The target was a phosphopantetheine binding protein from Actinomycetes, possibly a single domain of it.

Target sequence: MTEAEFKEALAEFTTKTADELLMSDDLSELGVDSIAVYEFVMKIEDVVGRQDIEVTDTVSNLQDLYDRVLEAAEQHA

Starting minibinder sequence: SERELKEEARDLIKRFLRIMDYFEKRGELDDDIIKVVKDLKRVRKAKDDSLEDLIKKAIKYLDKIEELGSGNPKIRGVAEDAKEELEKILKRQ

The predicted pose of the binder on its target:
């Protein structure tokens, strides 16, 4: 999953468009709470296949969340 | 207002239930948890509860889901987080 694809998917959970999202943006400042993070991850796993993305610990910004997506993809490669 | 806070609480419960639907479709939700999820759906649909009663009832069922789902870190974690968010809503009353 590319950074652009990640932003497109996450934008649905925010008031911003994918183009307006910065990887340094704080999830809480975008209105993305921990429940939304779980929903986002479950939705991503339905599209790209079950990858067991780890989000039970704190995720602060888009870069942190994207790193978790990439880590899970590597473990399932 | 209390009405707005109840809408926030009901919306949070709805989002949690959507996550439970993902687990159910994957075959990862035990029958015991499915029964408690049905109880939580009824709590969300109840129109006459006060904000406090709505949140207390929802937390009761989320506690059960957390306990029953303790072997699944995502189920346990999302149930715990949902309780924390509902408590925050009640504190803002």
């Amino acid at each position: 999953m590319t950074e652009a694809e990640f932003k497109e998917a996450l934008a649905e959970f925010t008031t911003k468009t994918a183009d307006e999202l910065l990887m340094s943006d704080d999830l809480s400042e975008l209105g993305v709470d921990s429940i939304a993070v779980y929903e986002f991850v479950m939705k991503i796993e339905d599209v790209v296949g079950r990858q067991d993305i780890e989000v039970t610990d704190t995720v602060s910004n888009l870069q942190d969340l994207y790193d978790r997506v990439l880590e899970a993809a590597e473990q399932h490669a | 207002s209390e009405r707005e806070l109840k809408e926030e609480a009901r919306d949070l419960i709805k989002r949690f239930l959507r996550i439970m639907d993902y687990f159910e479709k994957r075959g990862e939700l035990d029958d015991d948890i499915i029964k408690v999820v049905k109880d939580l759906k009824r709590v969300r649909k109840a129109k006459d509860d006060s904000l406090e009663d709505l949140i207390k009832k929802a937390i009761k069922y989320l506690d059960k889901i957390e306990e029953l789902g303790s072997g699944n870190p995502k189920i346990r974690g999302v149930a715990e987080d949902a309780k924390e968010e509902l408590e925050k809503i009640l504190k803002r009353q």

All structures and binding outcomes here were predicted by computer, and none was measured.

The first design carried R42K, in the binder's helix 2, where R42 had no lasting contact with the target. It was predicted to match its parent, the starting binder, in binding. K42 also stayed clear of the target, so the edit probably just exchanged one positive side chain for another away from the interface. It was not kept.

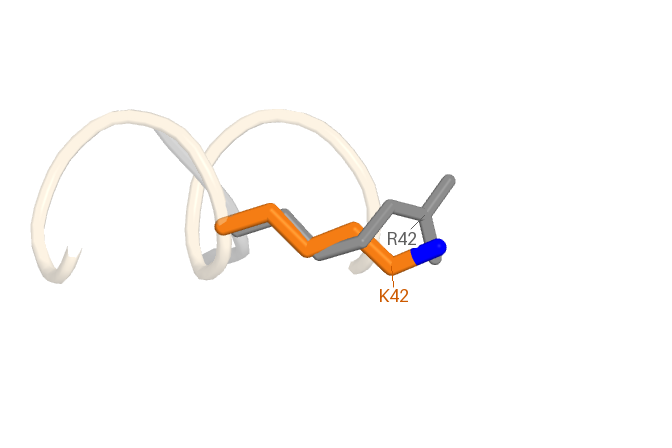
R42K, with the old side chain gray and the new one orange; target residues, blue in close-ups, were too distant to draw. Dashes in these pictures mark polar contacts in a single prediction; the text follows the consensus of the predictions, so the two can differ.

R15M replaced a helix 1 arginine that formed a salt bridge with target D33 and rested against target I35. Introducing it decreased the binder's predicted affinity, and it was dropped. M15 lay against target I35 and A36, and binder V78 also reached I35, but this nonpolar contact apparently could not make up for the lost charge pair.

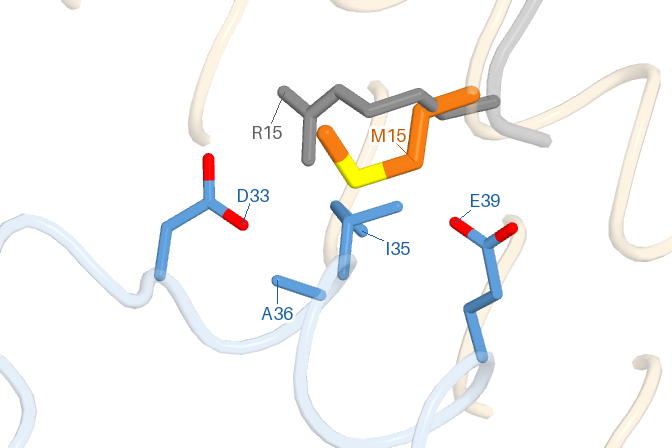
R15M beside target D33, I35, A36 and E39.

R18K changed another helix 1 arginine, which leaned on target E39 and paired with its charge. The modelled effect on binding, judged against the parent, was neutral. K18 preserved both interactions, although it sat near the positive target K43. Either basic side chain seemed able to serve E39, and the parent stayed as it was.

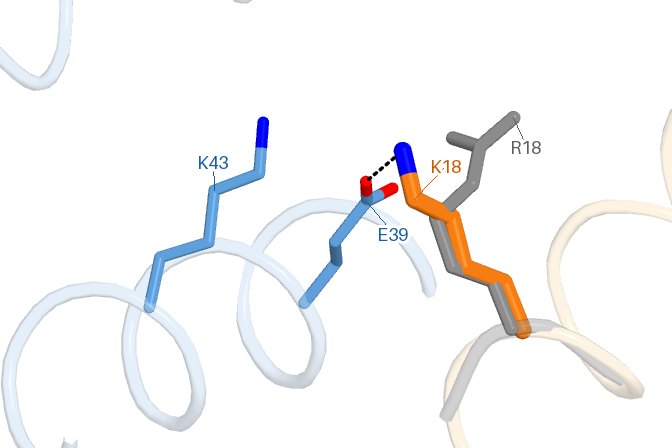
R18K beside target E39 and K43.

R15F put an aromatic ring in place of the arginine that bridged to target D33 and touched target I35. For predicted binding, the edit was very harmful, and it was discarded. The binder could not be placed reliably on the target, so there were no new contacts to interpret. A rigid, uncharged ring may have been a poor fit between the acidic target D33 and E39.

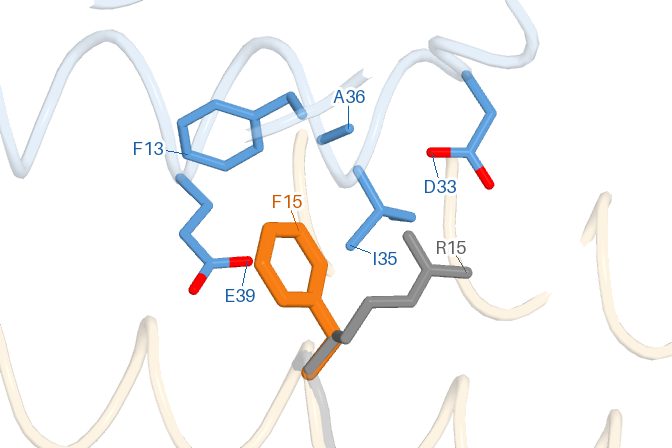
R15F superimposed on the parent's pose, with target F13, D33, I35, A36 and E39.

R26Y altered a helix 1 arginine that formed salt bridges with target E45 and D46, lay on target M42 and hydrogen-bonded to its backbone, and sat near the like-charged target R50. When assessed, the design was predicted to perform like the parent. Y26 rested against target R50 alone. Binder R15 gained a salt bridge to target E39 and binder I19 reached target M42, while binder Y22 and F23 lost some packing. The gains and losses may have cancelled, and the edit was not kept.

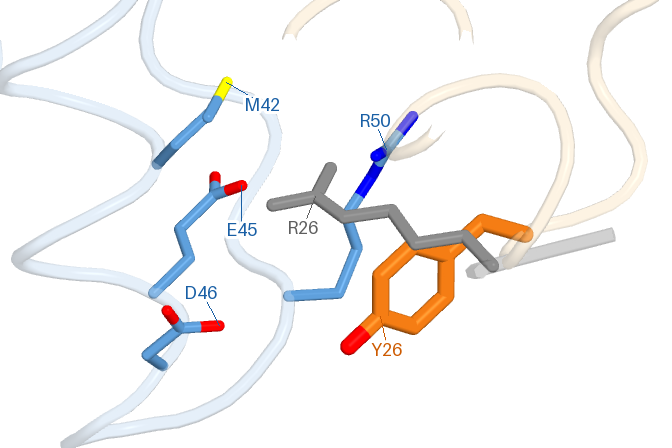
R26Y beside target M42, E45, D46 and R50.

The next design combined R26I, at the same arginine, with V78Q, at a helix 4 valine that sat against target Y38. In terms of predicted binding, it was a large step backward from the parent. No dependable bound arrangement emerged. Since R26 had proved replaceable by tyrosine, a polar glutamine against the target's Y38 ring was a plausible cause, but neither edit was tested alone. Both were dropped.

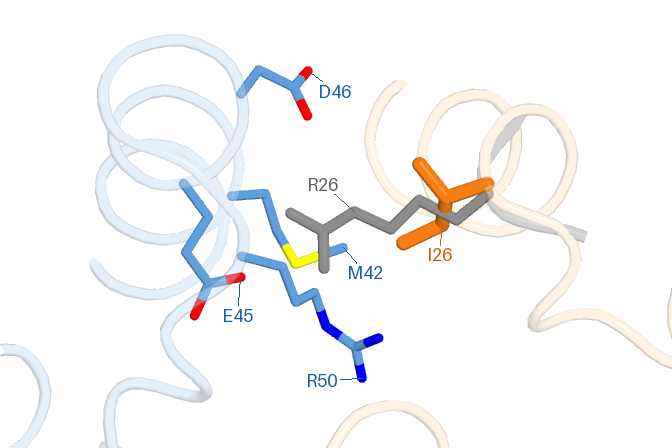
R26I superimposed on the parent's pose, with target M42, E45, D46 and R50.

I19V trimmed a helix 1 isoleucine that touched target I35, Y38 and E39. The binder carrying it was predicted to outperform the parent, and it became the new parent. V19 touched only Y38, and the binder shifted: its R15 moved from target D33 to E39, and its Y22 left target K43 and D46 and hydrogen-bonded to E45. The smaller side chain probably let helix 1 settle differently against the target helix.

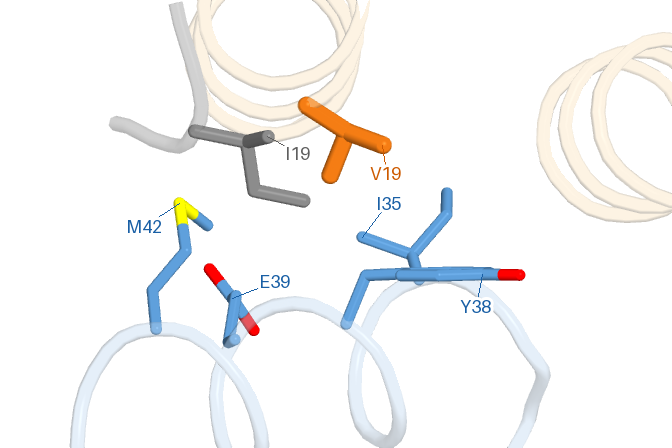
I19V beside target I35, Y38, E39 and M42.

K74R and D81E lengthened two helix 4 side chains without changing their charges. In the new parent, K74 lay on target Y38 and paired with target E54, while D81 sat against target D33 and hydrogen-bonded to the backbone and side chain of target S34. Introducing the pair lowered the computed affinity, and neither was kept. R74 paired with target E45 instead, touched target Y38 and M42, and bonded to the backbone of target I53. E81 held target S34 but lost the backbone bond and approached the acidic target D57. The pose shifted, undoing the links from binder R15 to target E39 and from binder Y22 to target E45, so extra length at either position may have displaced the binder.

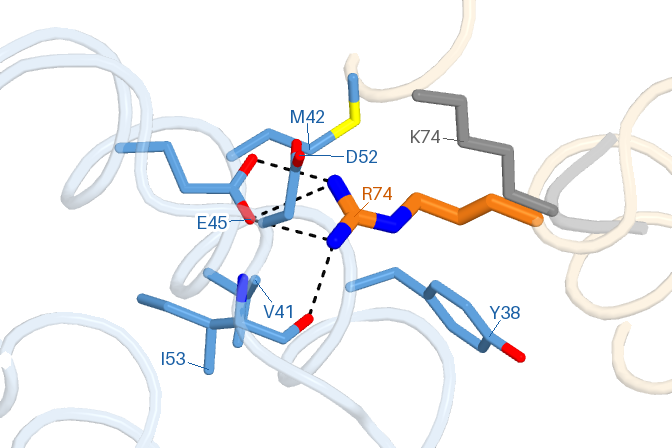
K74R with the parent superimposed on the new pose, beside target Y38, V41, M42, E45, D52 and I53.

R15D and R18H replaced both helix 1 arginines that paired with target E39, of which R15 also touched target I35. Their predicted effect, relative to the parent, was a reduction in binding. H18 hydrogen-bonded to target E39 and lay against it and M42, but D15 brought a negative charge next to E39, and binder G77 and V78 lost contact with target S34. Trading attraction for repulsion was the likely cost, though the edits were not separated. Both were discarded.

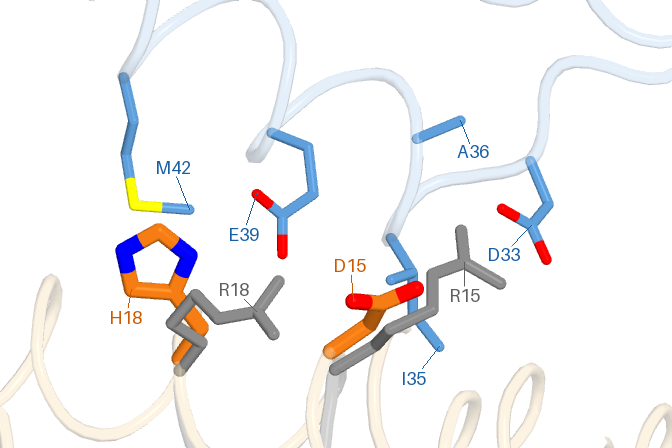
R15D and R18H beside target D33, I35, A36, E39 and M42.

V19Y and F23W enlarged two helix 1 residues that rested on target Y38. For modelled binding, the pair was severely harmful, and it was dropped. Y19 spread over target Y38, E39 and M42, while W23 moved to M42. The binder shifted, losing its R15 salt bridge to target E39 and its Y22 contacts with target E45. The added bulk probably crowded a patch where a smaller residue had helped.

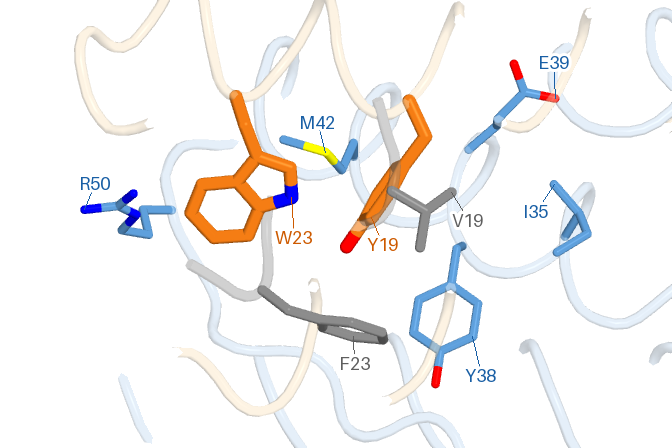
V19Y and F23W beside target I35, Y38, E39, M42 and R50.

R15Y exchanged the arginine that touched target I35 and bridged to target E39. On assessment, the design was predicted to underperform the parent by a wide margin, and it was not kept. Y15 touched E39 without a charge to offer it, and binder K74 lost its salt bridge to target E54. Together with methionine, phenylalanine and aspartate, this suggested that position 15 needed a positive charge and was especially ill suited to rings.

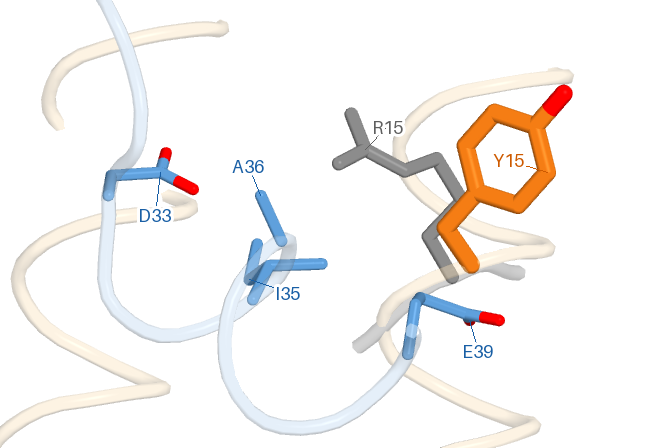
R15Y beside target D33, I35, A36 and E39.

E28L changed a loop glutamate that had paired with target R50 in the starting binder but had no stable target contact in the parent. In terms of predicted binding, it was an improvement, and the design became the parent. L28 had no stable target contact either, while nearby binder R26 came to rest on target R50 and lost a salt bridge to target D52. These contacts did not explain the gain.

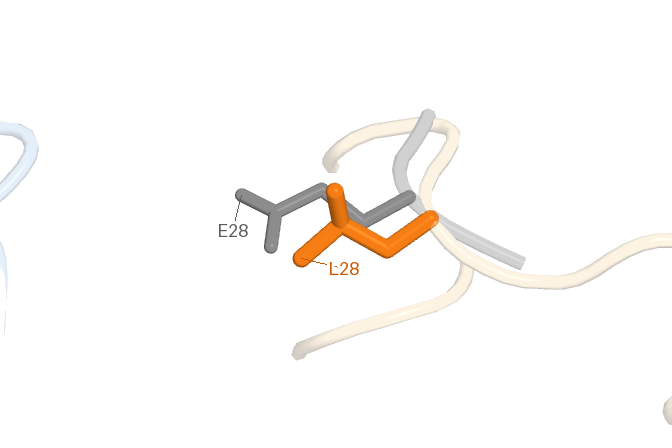
E28L, with no target residue near enough to draw.

K88E reversed the charge of a helix 4 lysine that did not consistently touch the target. The resulting binder was expected to bind about as well as the parent. E88 also found no partner, which probably explained the tolerance, and the edit was not carried forward.

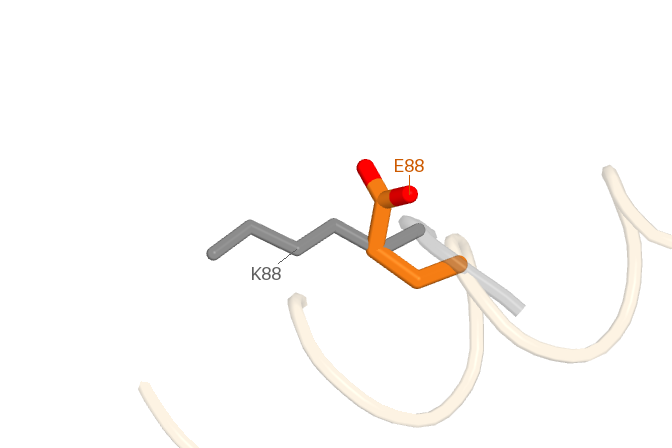
K88E, with no target residue within drawing distance.

D81S and E85D shortened two helix 4 acids. Both lay near the negative target D33, and D81 also hydrogen-bonded to target S34. Introducing them decreased the predicted affinity, and they were dropped. S81 only grazed target S34, I35 and Y38, D85 remained near D33, and in the shifted pose binder R15 swung from target E39 back to D33. The design seemed to have given up useful hydrogen bonds while keeping the repulsion at position 85.

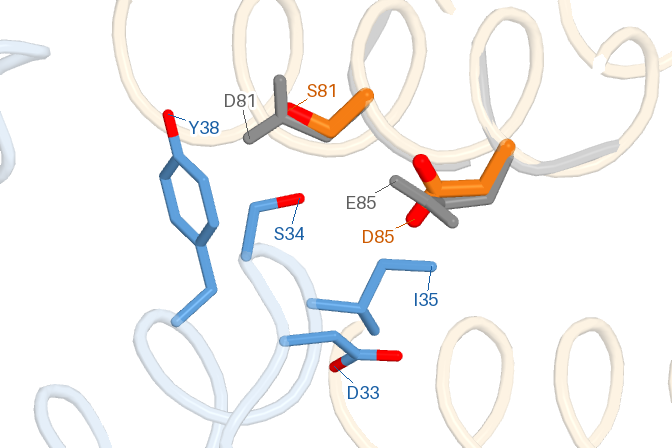
D81S and E85D with the parent superimposed on the new pose, beside target D33, S34, I35 and Y38.

A46K added a positive charge at a loop alanine with no regular target contact. Its computed effect on binding, compared with the parent, was neutral. Even the longer lysine did not engage the target, presumably because the loop lay too far away. The parent was retained.

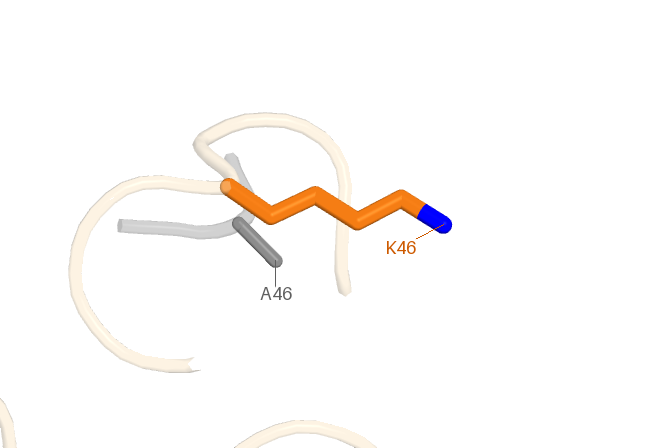
A46K, with no target residue close enough to appear.

G77K and E85R were both in helix 4, where the G77 backbone hydrogen-bonded to target S34 and E85 sat near the like-charged target D33. For predicted binding, the pair was beneficial, and both edits passed into the parent. K77 kept the backbone bond and added packing against S34, while R85 formed a salt bridge with D33. Binder R15 and V19 no longer touched target I35. Turning repulsion into attraction was a plausible reason for the gain, but the new packing could also have contributed.

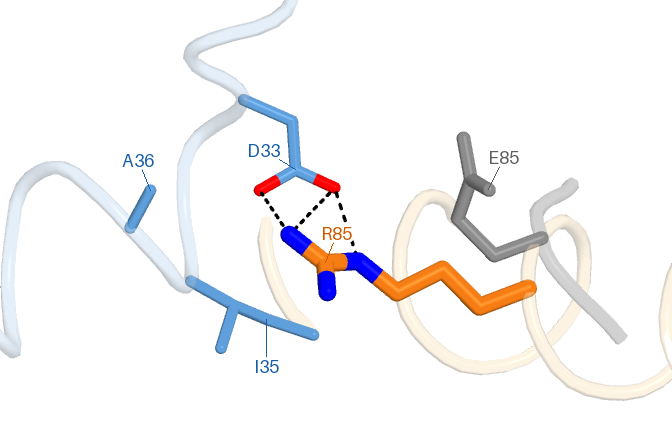
E85R beside target D33, I35 and A36.

R26K came together with S70K. In this parent, R26 paired with target E45 and D52 and lay against the positive target R50, while the loop residue S70 had no lasting target contact. When assessed, the design was predicted to perform much like the parent. K26 kept both salt bridges and left R50, and K70 stayed off the target. Lysine apparently supplied the charge as well as arginine did, and neither edit was kept.

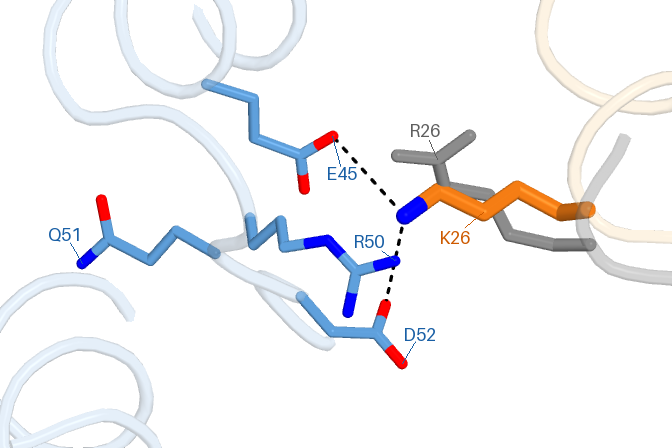
R26K beside target E45, R50, Q51 and D52.

Y22R and R85E changed one residue on each contacting helix. Y22 lay across target Y38, V41, M42 and E45 and hydrogen-bonded to E45, while R85 paired with target D33. In terms of modelled binding, the design was a major step backward, and it was discarded. R22 moved to target M42 and K43 and bridged to D46, and E85 merely brushed target S34. In the shifted pose, binder R15 left target E39 and binder F23 left target Y38. Losing the ring's broad packing, the D33 charge pair at position 85, or both could have been responsible.

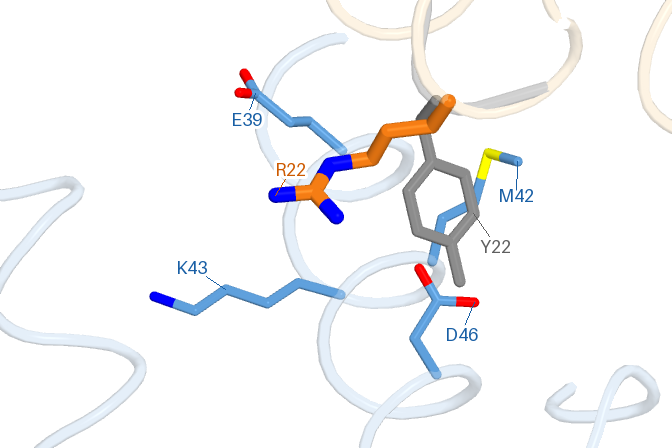
Y22R with the parent superimposed on the new pose, beside target E39, M42, K43 and D46.

The best design overall carried I19V, E28L, G77K and E85R. It was predicted to bind far better than the starting binder, with a confidently modelled interface.

Final sequence: SERELKEEARDLIKRFLRVMDYFEKRGLLDDDIIKVVKDLKRVRKAKDDSLEDLIKKAIKYLDKIEELGSGNPKIRKVAEDAKERLEKILKRQ

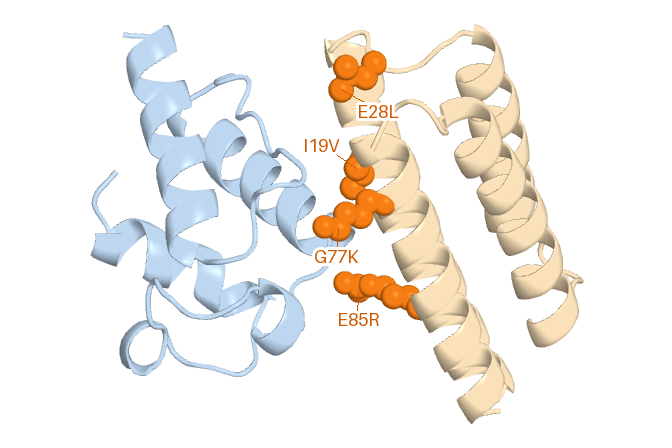
The whole final complex, with the target pale blue, the binder pale orange and the side chains that differ from the start as orange spheres.

The predictions favored a closely fitted nonpolar center around target Y38, with positive side chains meeting the acids around it. Binder V19, Y22, F23 and V78 formed that center, and Y22 also reached target V41, M42 and E45. Valine was preferred to isoleucine at position 19. Around the center, binder R15 paired with target E39, K74 with target E54, R85 with target D33, and R26 with target E45 and D52, although position 26 also accepted lysine and, in the starting binder, tyrosine. Binder D81 was an acid that seemed worth keeping, since it hydrogen-bonded to target S34 alongside the backbone of binder K77. Leucine was favored over glutamate at position 28 for no evident reason.

The predictions most clearly argued against replacing binder R15 with an uncharged residue, above all an aromatic one. On the weaker evidence of paired edits, they also disfavored an acid at binder position 15 or 85, extra bulk at 19 and 23, arginine at 22 or 74, glutamine at 78, and a longer or shorter side chain at 81. The edits at the outlying positions 42, 46, 70 and 88 made little predicted difference.